# Antibody Fv variants against a PadR family regulator

The target was a PadR family transcriptional regulator from Bacillales.

Target sequence: MEMSEWTSQVRRGILEYCILQLIAKQPRYGYELVTLLDQWEPLAVTEGTLYPLLRRLLKDQYIESFWKESESGPPRKYYSLTPSGHQLVEMMSAEWNKISRSVDQIQIYGGEIL

Starting Fv, numbered sequentially along each chain: VH: QVQLQQSGPRLVRPSQTLSLTCAISGDSISSSKISWNWIRQSPSRGLEWLGYTLYLTRFVNDYAVSVKSRITVNPDTSRNQFTLQLNSVTPEDTALYYCARADEIEVLDYWGQGTLVTVSS VL: QSALTQPASVSGSPGQSITISCTGTSSGVGGDGEVSWYQQHPDKAPKVLLYYVDERASGVSSRFSGSKSGNTASLTISGLQAEDQADYHCSSYTYRTAFVFGGGTKLTVL

Computed backbone of the complex, before any changes:
């Protein structure tokens, strides 16, 4: 198995959660999310990958959008969580904490000889 | 039920100003999350967005870089219409001009009938 | 910022399915408004068929469907009919460039 294939599968599973967490902290526009995710190279995303995810979250009513004037150029479309989006993030966060703790425990299982 | 009716001259001489009007029925020029656009079409360039006006807390405009120095789009709330002014035209501005409404600012869902404008001497 | 590339023409026989592609360049295809598709019959204004990649405008037949994979969006017309003969334009909207259109595709029904 190529490492790029494995990495792609892992990223696909968590990218939506990371996007929702960033939006939960404050309303954000699409290109802002691209720029923010670049800070964490494994989570870097193109606009072509990001906007389908945002469209699906909009369609499922986990996020909503509004237009806001910008200092220069056209207005930007911002995304914020709906009440069901906040609920989803809480559920995802709880599940992620369980998964990540389990993975950490397996890494040291039976082999931690101090 | 939304209809866009265009009017304006079909022949303009080089260096003059092209002026077109788009009258709106079935909607308001100040409707929330709606933009009002001018688009032109020519065999050499296909469809080309020129600019829009839209109402947020006030009317704001944006224009394509290619025409930004020559274009003005003006809303007229009293007549429920908007205009295109394109200054200093050349034969390269010969095109079929459309006005169009964009729902959520992103989807051009209603178009005017088109006005073929010829720029020649 | 990307140009949208479409084939200049496609053709098909009645009853067949055809696909028209719309390819973005370095950043992919779509944007804040994703991809929209417009149908234009001769001497008529464009009419929106699909928006947000795969959502059909009101009154548009389910024979028209959309998809996107990587840098390419696709319009598929199934059960091709004579009245489908028209020009087809893809477009996207971004806060940086507003509307950008593909070069258009002429569909001929044989």
């Amino acid at each position: 198995m190529e490492m790029s294939e494995w990495t792609s599968q892992v990223r696909r599973g968590i990218l939506e959660y990371c996007i929702l967490q960033l939006i939960a902290k404050q309303p954000r526009y699409g290109y802002e999310l691209v720029t923010l995710l670049d800070q964490w190279e494994p989570l870097a995303v193109t606009e072509g990958t990001l906007y389908p995810l945002l469209r699906r979250l909009l369609k499922d009513q986990y996020i909503e959008s509004f237009w806001k004037e910008s200092e220069s150029g056209p207005p930007r479309k911002y995304y914020s969580l709906t009440p069901s989006g906040h609920q989803l993030v809480e559920m995802m966060s709880a599940e992620w904490n369980k998964i990540s703790r389990s993975v950490d425990q397996i890494q040291i299982y039976g082999g931690e000889i101090l | 039920q939304v209809q866009l009716q265009q009017s304006g001259p079909r022949l303009v001489r080089p260096s003059q100003t092209l002026s077109l009007t788009c009258a709106i029925s079935g909607d308001s020029i100040s409707s929330s999350k709606i933009s009002w656009n001018w688009i032109r079409q020519s065999p050499s360039r296909g469809l080309e967005w020129l600019g829009y006006t839209l109402y947020l807390t006030r009317f704001v405009n944006d224009y394509a870089v290619s025409v930004k120095s020559r274009i003005t789009v003006n809303p007229d709330t009293s007549r429920n219409q908007f205009t295109l002014q394109l200054n200093s035209v050349t034969p390269e501005d010969t095109a079929l001009y459309y006005c169009a409404r964009a729902d959520e600012i992103e989807v051009l869902d209603y178009w005017g009938q088109g006005t073929l404008v010829t720029v020649s001497s | 910022q990307s140009a949208l590339t479409q084939p200049a023409s496609v053709s098909g026989s009645p009853g067949q399915s055809i696909t028209i592609s719309c390819t973005g360049t370095s950043s992919g295809v779509g944007g804040d408004g994703e991809v929209s598709w417009y149908q234009q019959h001769p001497d008529k204004a464009p009419k929106v068929l699909l928006y947000y990649v795969d959502e059909r405008a009101s009154g548009v037949s389910s024979r028209f469907s959309g998809s996107k994979s990587g840098n390419t969006a696709s319009l598929t017309i199934s059960g091709l009919q004579a009245e489908d003969q028209a020009d087809y334009h893809c477009s996207s909207y971004t806060y940086r460039t507003a509307f950008v259109f593909g070069g258009g595709t002429k569909l001929t029904v044989l």

All structures and binding effects described here were computed, and none was measured.

## Mutant 1

Heavy-chain Glu104→Val / light-chain Arg96→Glu changed two peripheral residues: Glu104 had grazed target Trp67, and Arg96 target Tyr31, Glu47 and Pro74. The modelled interface deteriorated sharply relative to the starting design, which remained the incumbent. No reliable binding pose emerged, and neither replacement could be blamed alone.

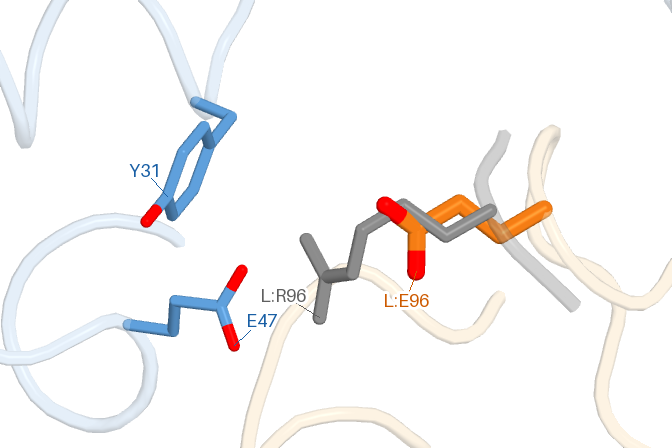
Light-chain Arg96→Glu near target Tyr31 and Glu47, with the old side chain gray, the new one orange and target residues blue. Each close-up shows one of several predicted models, with close polar atoms joined by dashes; the discussion ignores those that don't recur across predictions.

## Mutant 2

In heavy-chain Glu104→Trp / light-chain Tyr93→Val, both original residues had met target Trp67, the glutamate lightly and the tyrosine through packing. The pair was predicted to be severely damaging. The Fv could not be placed with confidence; added bulk, lost charge or the missing tyrosine ring might each have contributed.

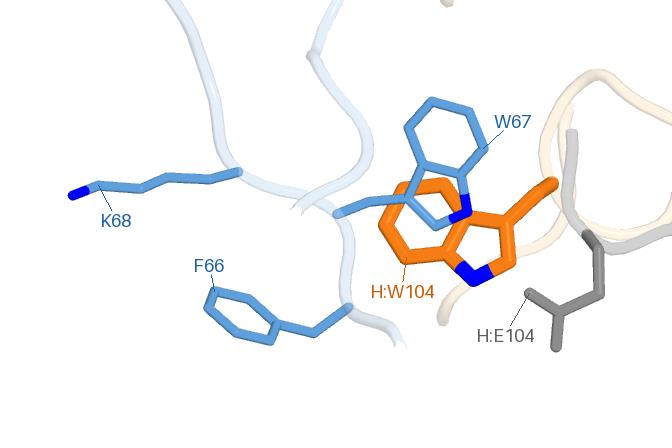
Heavy-chain Glu104→Trp, overlaid on the incumbent's pose, with target Phe66, Trp67 and Lys68.

## Mutant 3

Heavy-chain Glu104→Asp shortened the CDR-H3 acid that had brushed target Trp67. The modelled interface improved greatly, and this mutant became the incumbent.

Asp104 formed a hydrogen bond to target Trp67 and a salt bridge with target Lys77, suggesting that the shorter side chain positioned its carboxylate better. The pose also shifted: light-chain Tyr95 gained a hydrogen bond to target Arg76, while heavy-chain Leu54 left target Pro75 and light-chain Glu34 left target Tyr51.

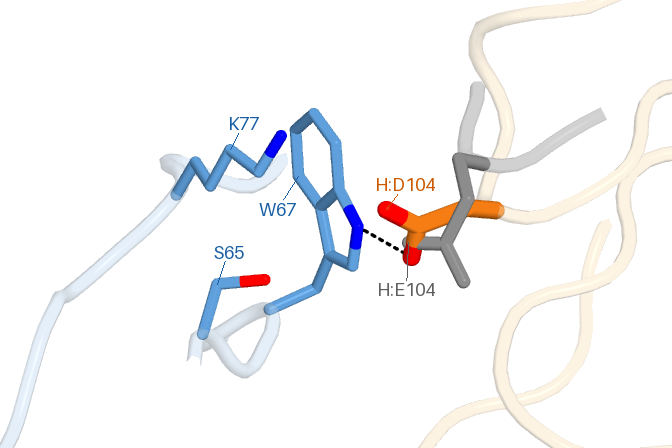
Heavy-chain Glu104→Asp with target Ser65, Trp67 and Lys77.

## Mutant 4

Heavy-chain Leu56→Gln / light-chain Gly31→Ile altered a CDR-H2 leucine resting against target Glu69 and Pro75, and a CDR-L1 glycine skimming target Glu47 and Tyr51. The combination was predicted to be highly damaging. It gave no dependable pose, leaving lost hydrophobic packing and crowding at the glycine as possible causes.

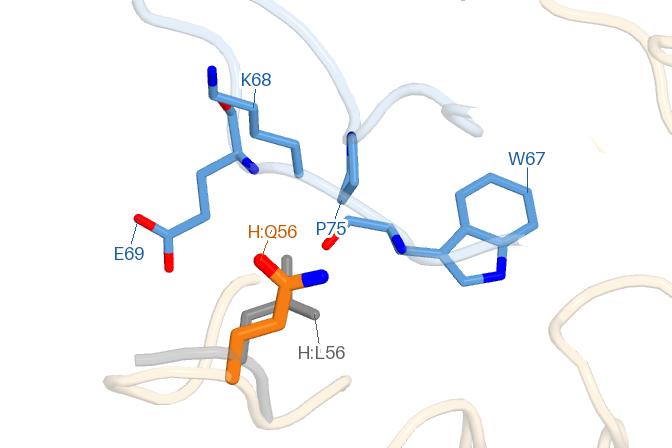
Heavy-chain Leu56→Gln, overlaid on the incumbent's pose, with target Trp67, Lys68, Glu69 and Pro75.

## Mutant 5

Light-chain Tyr52→Gly removed a CDR-L2 ring that had lain against target Arg55. The modelled interface deteriorated, so the incumbent stayed. Glycine made no persistent target contact, although light-chain Tyr95 picked up packing on target Pro74. The ring had probably offered the arginine a useful flat surface.

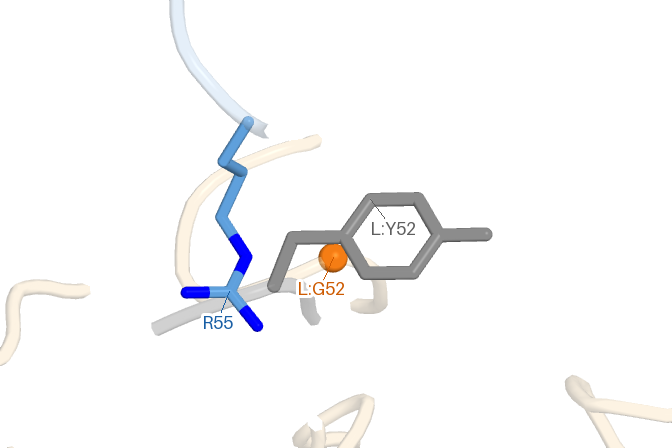
Light-chain Tyr52→Gly beside target Arg55.

## Mutant 6

Light-chain Gly28→Asn / light-chain Tyr93→Phe involved a CDR-L1 glycine without lasting target contact and the CDR-L3 ring against target Trp67. Predicted to be advantageous, both replacements passed into the new incumbent.

Phe93 kept the aromatic packing without the hydroxyl, Asn28 found no stable partner, and heavy-chain Glu106 gained a salt bridge with target Arg55. That bridge may have helped, but the local contacts did not explain the gain, and neither replacement could be credited separately.

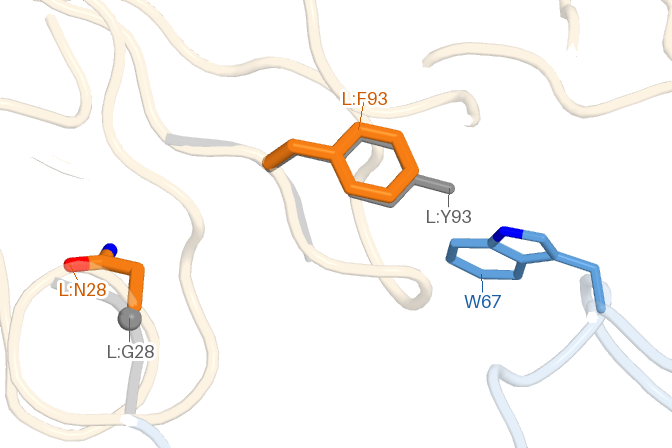
Light-chain Gly28→Asn / light-chain Tyr93→Phe with target Trp67.

## Mutant 7

Before heavy-chain Arg58→Gly / light-chain Tyr95→Ile, the arginine had formed a salt bridge with target Glu69, and the tyrosine had packed and hydrogen-bonded with target Arg76. This pairing was predicted to be damaging and was dropped.

Gly58 hardly reached target Glu69, and Ile95 lay against target Trp67, Pro74 and Pro75. Heavy-chain Thr57 took over from heavy-chain Val60 in packing on target Glu69, light-chain Glu55 met target Lys59, and light-chain Phe93 lost target Trp67. The new packing apparently could not compensate for the lost contacts.

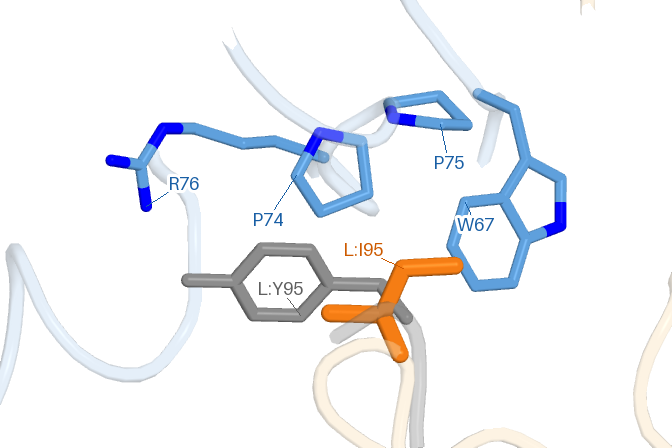
Light-chain Tyr95→Ile among target Trp67, Pro74, Pro75 and Arg76.

## Mutant 8

Heavy-chain Lys33→Gln / light-chain Gly31→Phe changed a CDR-H1 lysine hydrogen-bonded to the backbone of target Ser65, and the glycine bordering target Glu47 and Tyr51. The modelled interface deteriorated greatly.

Gln33 packed against target Phe66 and Trp67 and hydrogen-bonded to the latter's backbone. Phe31 leaned on target Glu47 and Tyr51, and heavy-chain Leu56 reached target Lys68. Light-chain Asp32 no longer sat near the like-charged target Glu47, but heavy-chain Glu106 and light-chain Glu34 lost their salt bridges with target Arg55, which may have outweighed the gains.

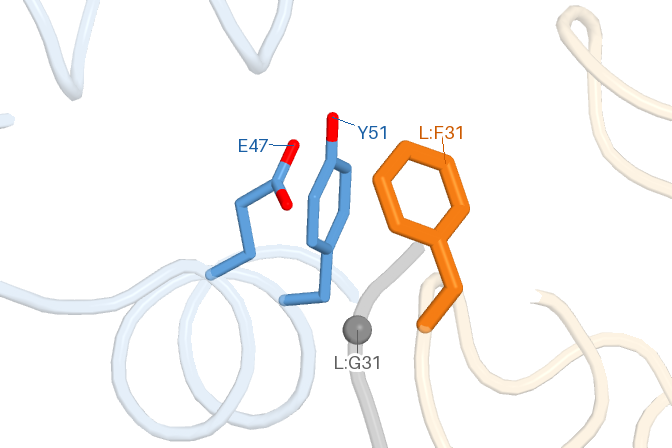
Light-chain Gly31→Phe with target Glu47 and Tyr51.

## Mutant 9

Light-chain Gly31→Ile, now alone, put a branched side chain where glycine had just reached target Glu47 and Tyr51. It was predicted to be severely damaging, and no trustworthy pose was found. Together with mutants 4 and 8, this suggested that the loop needed glycine's small size or backbone freedom.

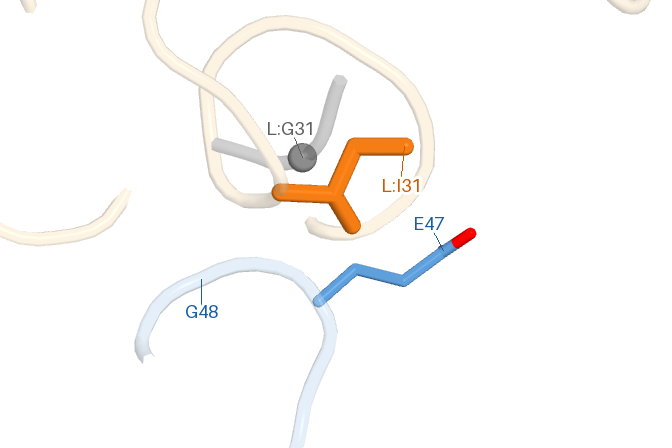
Light-chain Gly31→Ile near target Glu47 and Gly48.

## Mutant 10

Heavy-chain Thr57→Tyr enlarged a CDR-H2 residue hydrogen-bonded to target Glu69. A large deterioration of the modelled interface followed. Tyrosine kept that bond and added packing on the same glutamate, but heavy-chain Glu106 lost its bridge to target Arg55, and light-chain Tyr95 its hydrogen bond to target Arg76. The larger ring may have nudged other loops out of register.

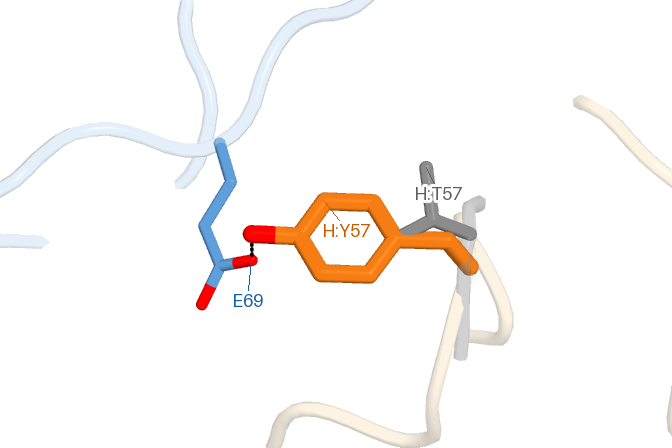
Heavy-chain Thr57→Tyr beside target Glu69.

## Mutant 11

Light-chain Asp32→Thr neutralized a CDR-L1 acid that had rested on target Tyr51, close to the negative charge of target Glu47. The replacement was predicted to be strongly damaging. Threonine packed against both residues without the charge conflict, so local contacts offered no explanation. Light-chain Tyr95 did lose its hydrogen bond to target Arg76, hinting at an indirect effect.

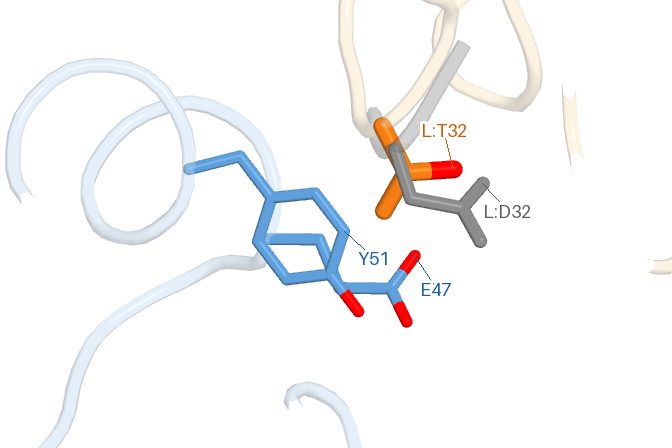
Light-chain Asp32→Thr with target Glu47 and Tyr51.

## Mutant 12

Heavy-chain Leu56→His / light-chain Gly30→Arg exchanged the leucine lying on target Trp67, Glu69 and Pro75, and a glycine at the edge of target Glu47 and Gly48. Against the incumbent, the modelled interface deteriorated steeply, with no convincing pose. As in mutant 4, either a more polar residue in CDR-H2 or added bulk in CDR-L1 could have been responsible.

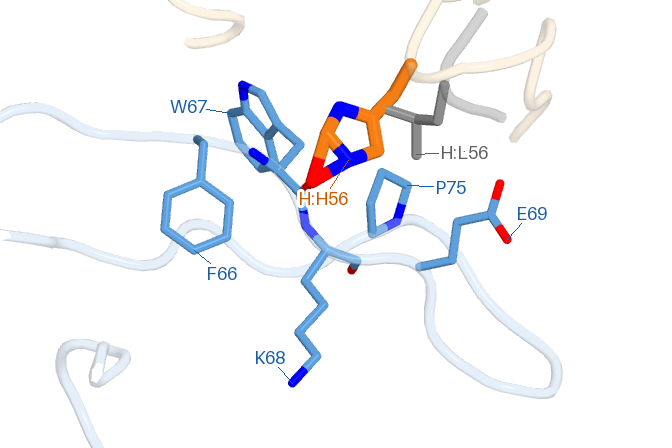
Heavy-chain Leu56→His with target Phe66, Trp67, Lys68, Glu69 and Pro75.

## Mutant 13

Heavy-chain Ile105→Val / heavy-chain Glu106→Tyr altered CDR-H3 neighbours that had both pressed against target Trp67; the glutamate had also formed salt bridges with target Arg55 and Lys77. The pair was predicted to be very damaging. The pose was uncertain, and lost charge was a plausible cause, though inseparable here from trimming the isoleucine.

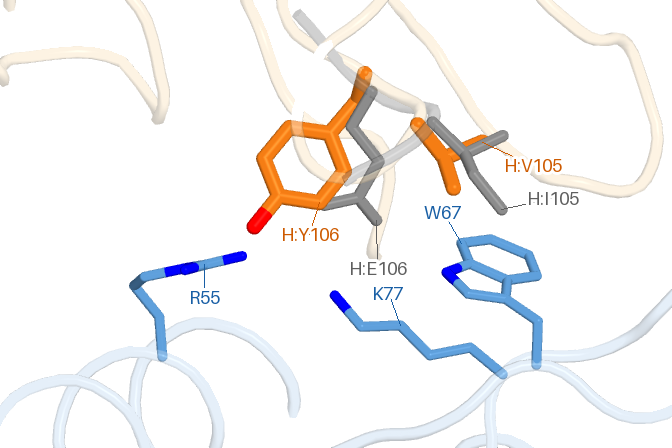
Heavy-chain Ile105→Val / heavy-chain Glu106→Tyr, overlaid on the incumbent's pose, with target Arg55, Trp67 and Lys77.

## Mutant 14

Heavy-chain Glu106→Met put an uncharged side chain of similar length in place of the acid contacting target Arg55, Trp67 and Lys77. The modelled interface deteriorated drastically, and the Fv had no well-defined placement. The carboxylate was probably what mattered, consistent with mutant 13.

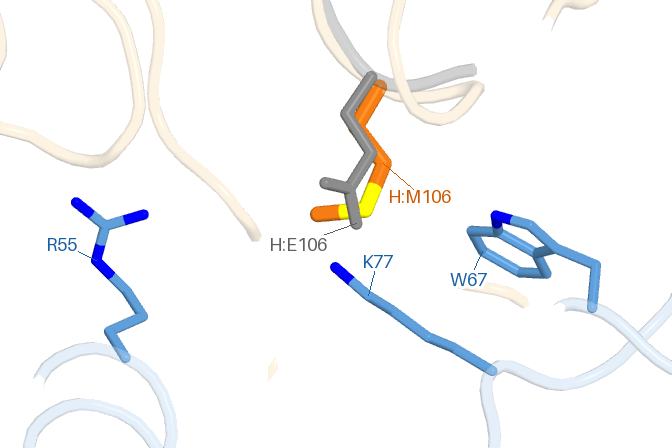
Heavy-chain Glu106→Met with target Arg55, Trp67 and Lys77.

## Final design and target preferences

Mutant 6 was the best overall, carrying heavy-chain Glu104→Asp / light-chain Gly28→Asn / light-chain Tyr93→Phe. Its modelled interface improved greatly on the start and was predicted with moderate confidence.

Final sequence: VH: QVQLQQSGPRLVRPSQTLSLTCAISGDSISSSKISWNWIRQSPSRGLEWLGYTLYLTRFVNDYAVSVKSRITVNPDTSRNQFTLQLNSVTPEDTALYYCARADDIEVLDYWGQGTLVTVSS VL: QSALTQPASVSGSPGQSITISCTGTSSNVGGDGEVSWYQQHPDKAPKVLLYYVDERASGVSSRFSGSKSGNTASLTISGLQAEDQADYHCSSFTYRTAFVFGGGTKLTVL

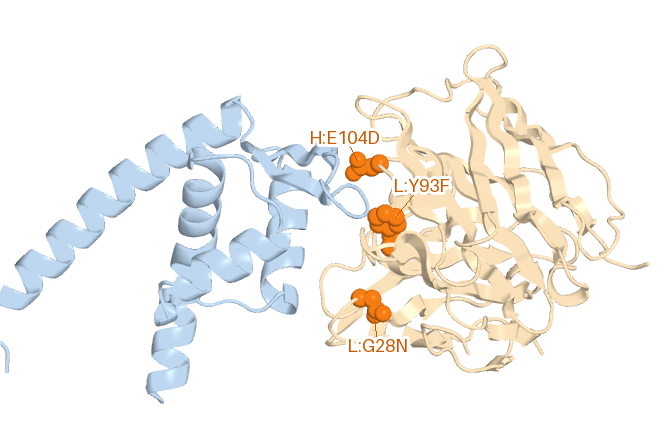
The final complex, with the target pale blue, the Fv pale orange and side chains differing from the start as orange spheres.

The predictions favored acids facing target Lys77 and Arg55: a short aspartate at heavy-chain 104 and glutamate at heavy-chain 106, joined by light-chain Glu34 and the ring of light-chain Tyr52. Target Trp67 was met by hydrophobic heavy-chain Leu56 and Ile105 and light-chain Phe93. Target Glu69 paired with a small hydrogen-bond donor and a positive charge, heavy-chain Thr57 and Arg58, and target Arg76 with light-chain Tyr95.

The predictions disfavored bulk at light-chain Gly31 or heavy-chain Thr57, removal of the light-chain Tyr52 ring, and the uncharged replacements tried at heavy-chain Glu106 and light-chain Asp32. They favored preserving the salt bridges and hydrogen bonds around target Arg55 and Arg76 over adding packing at their expense.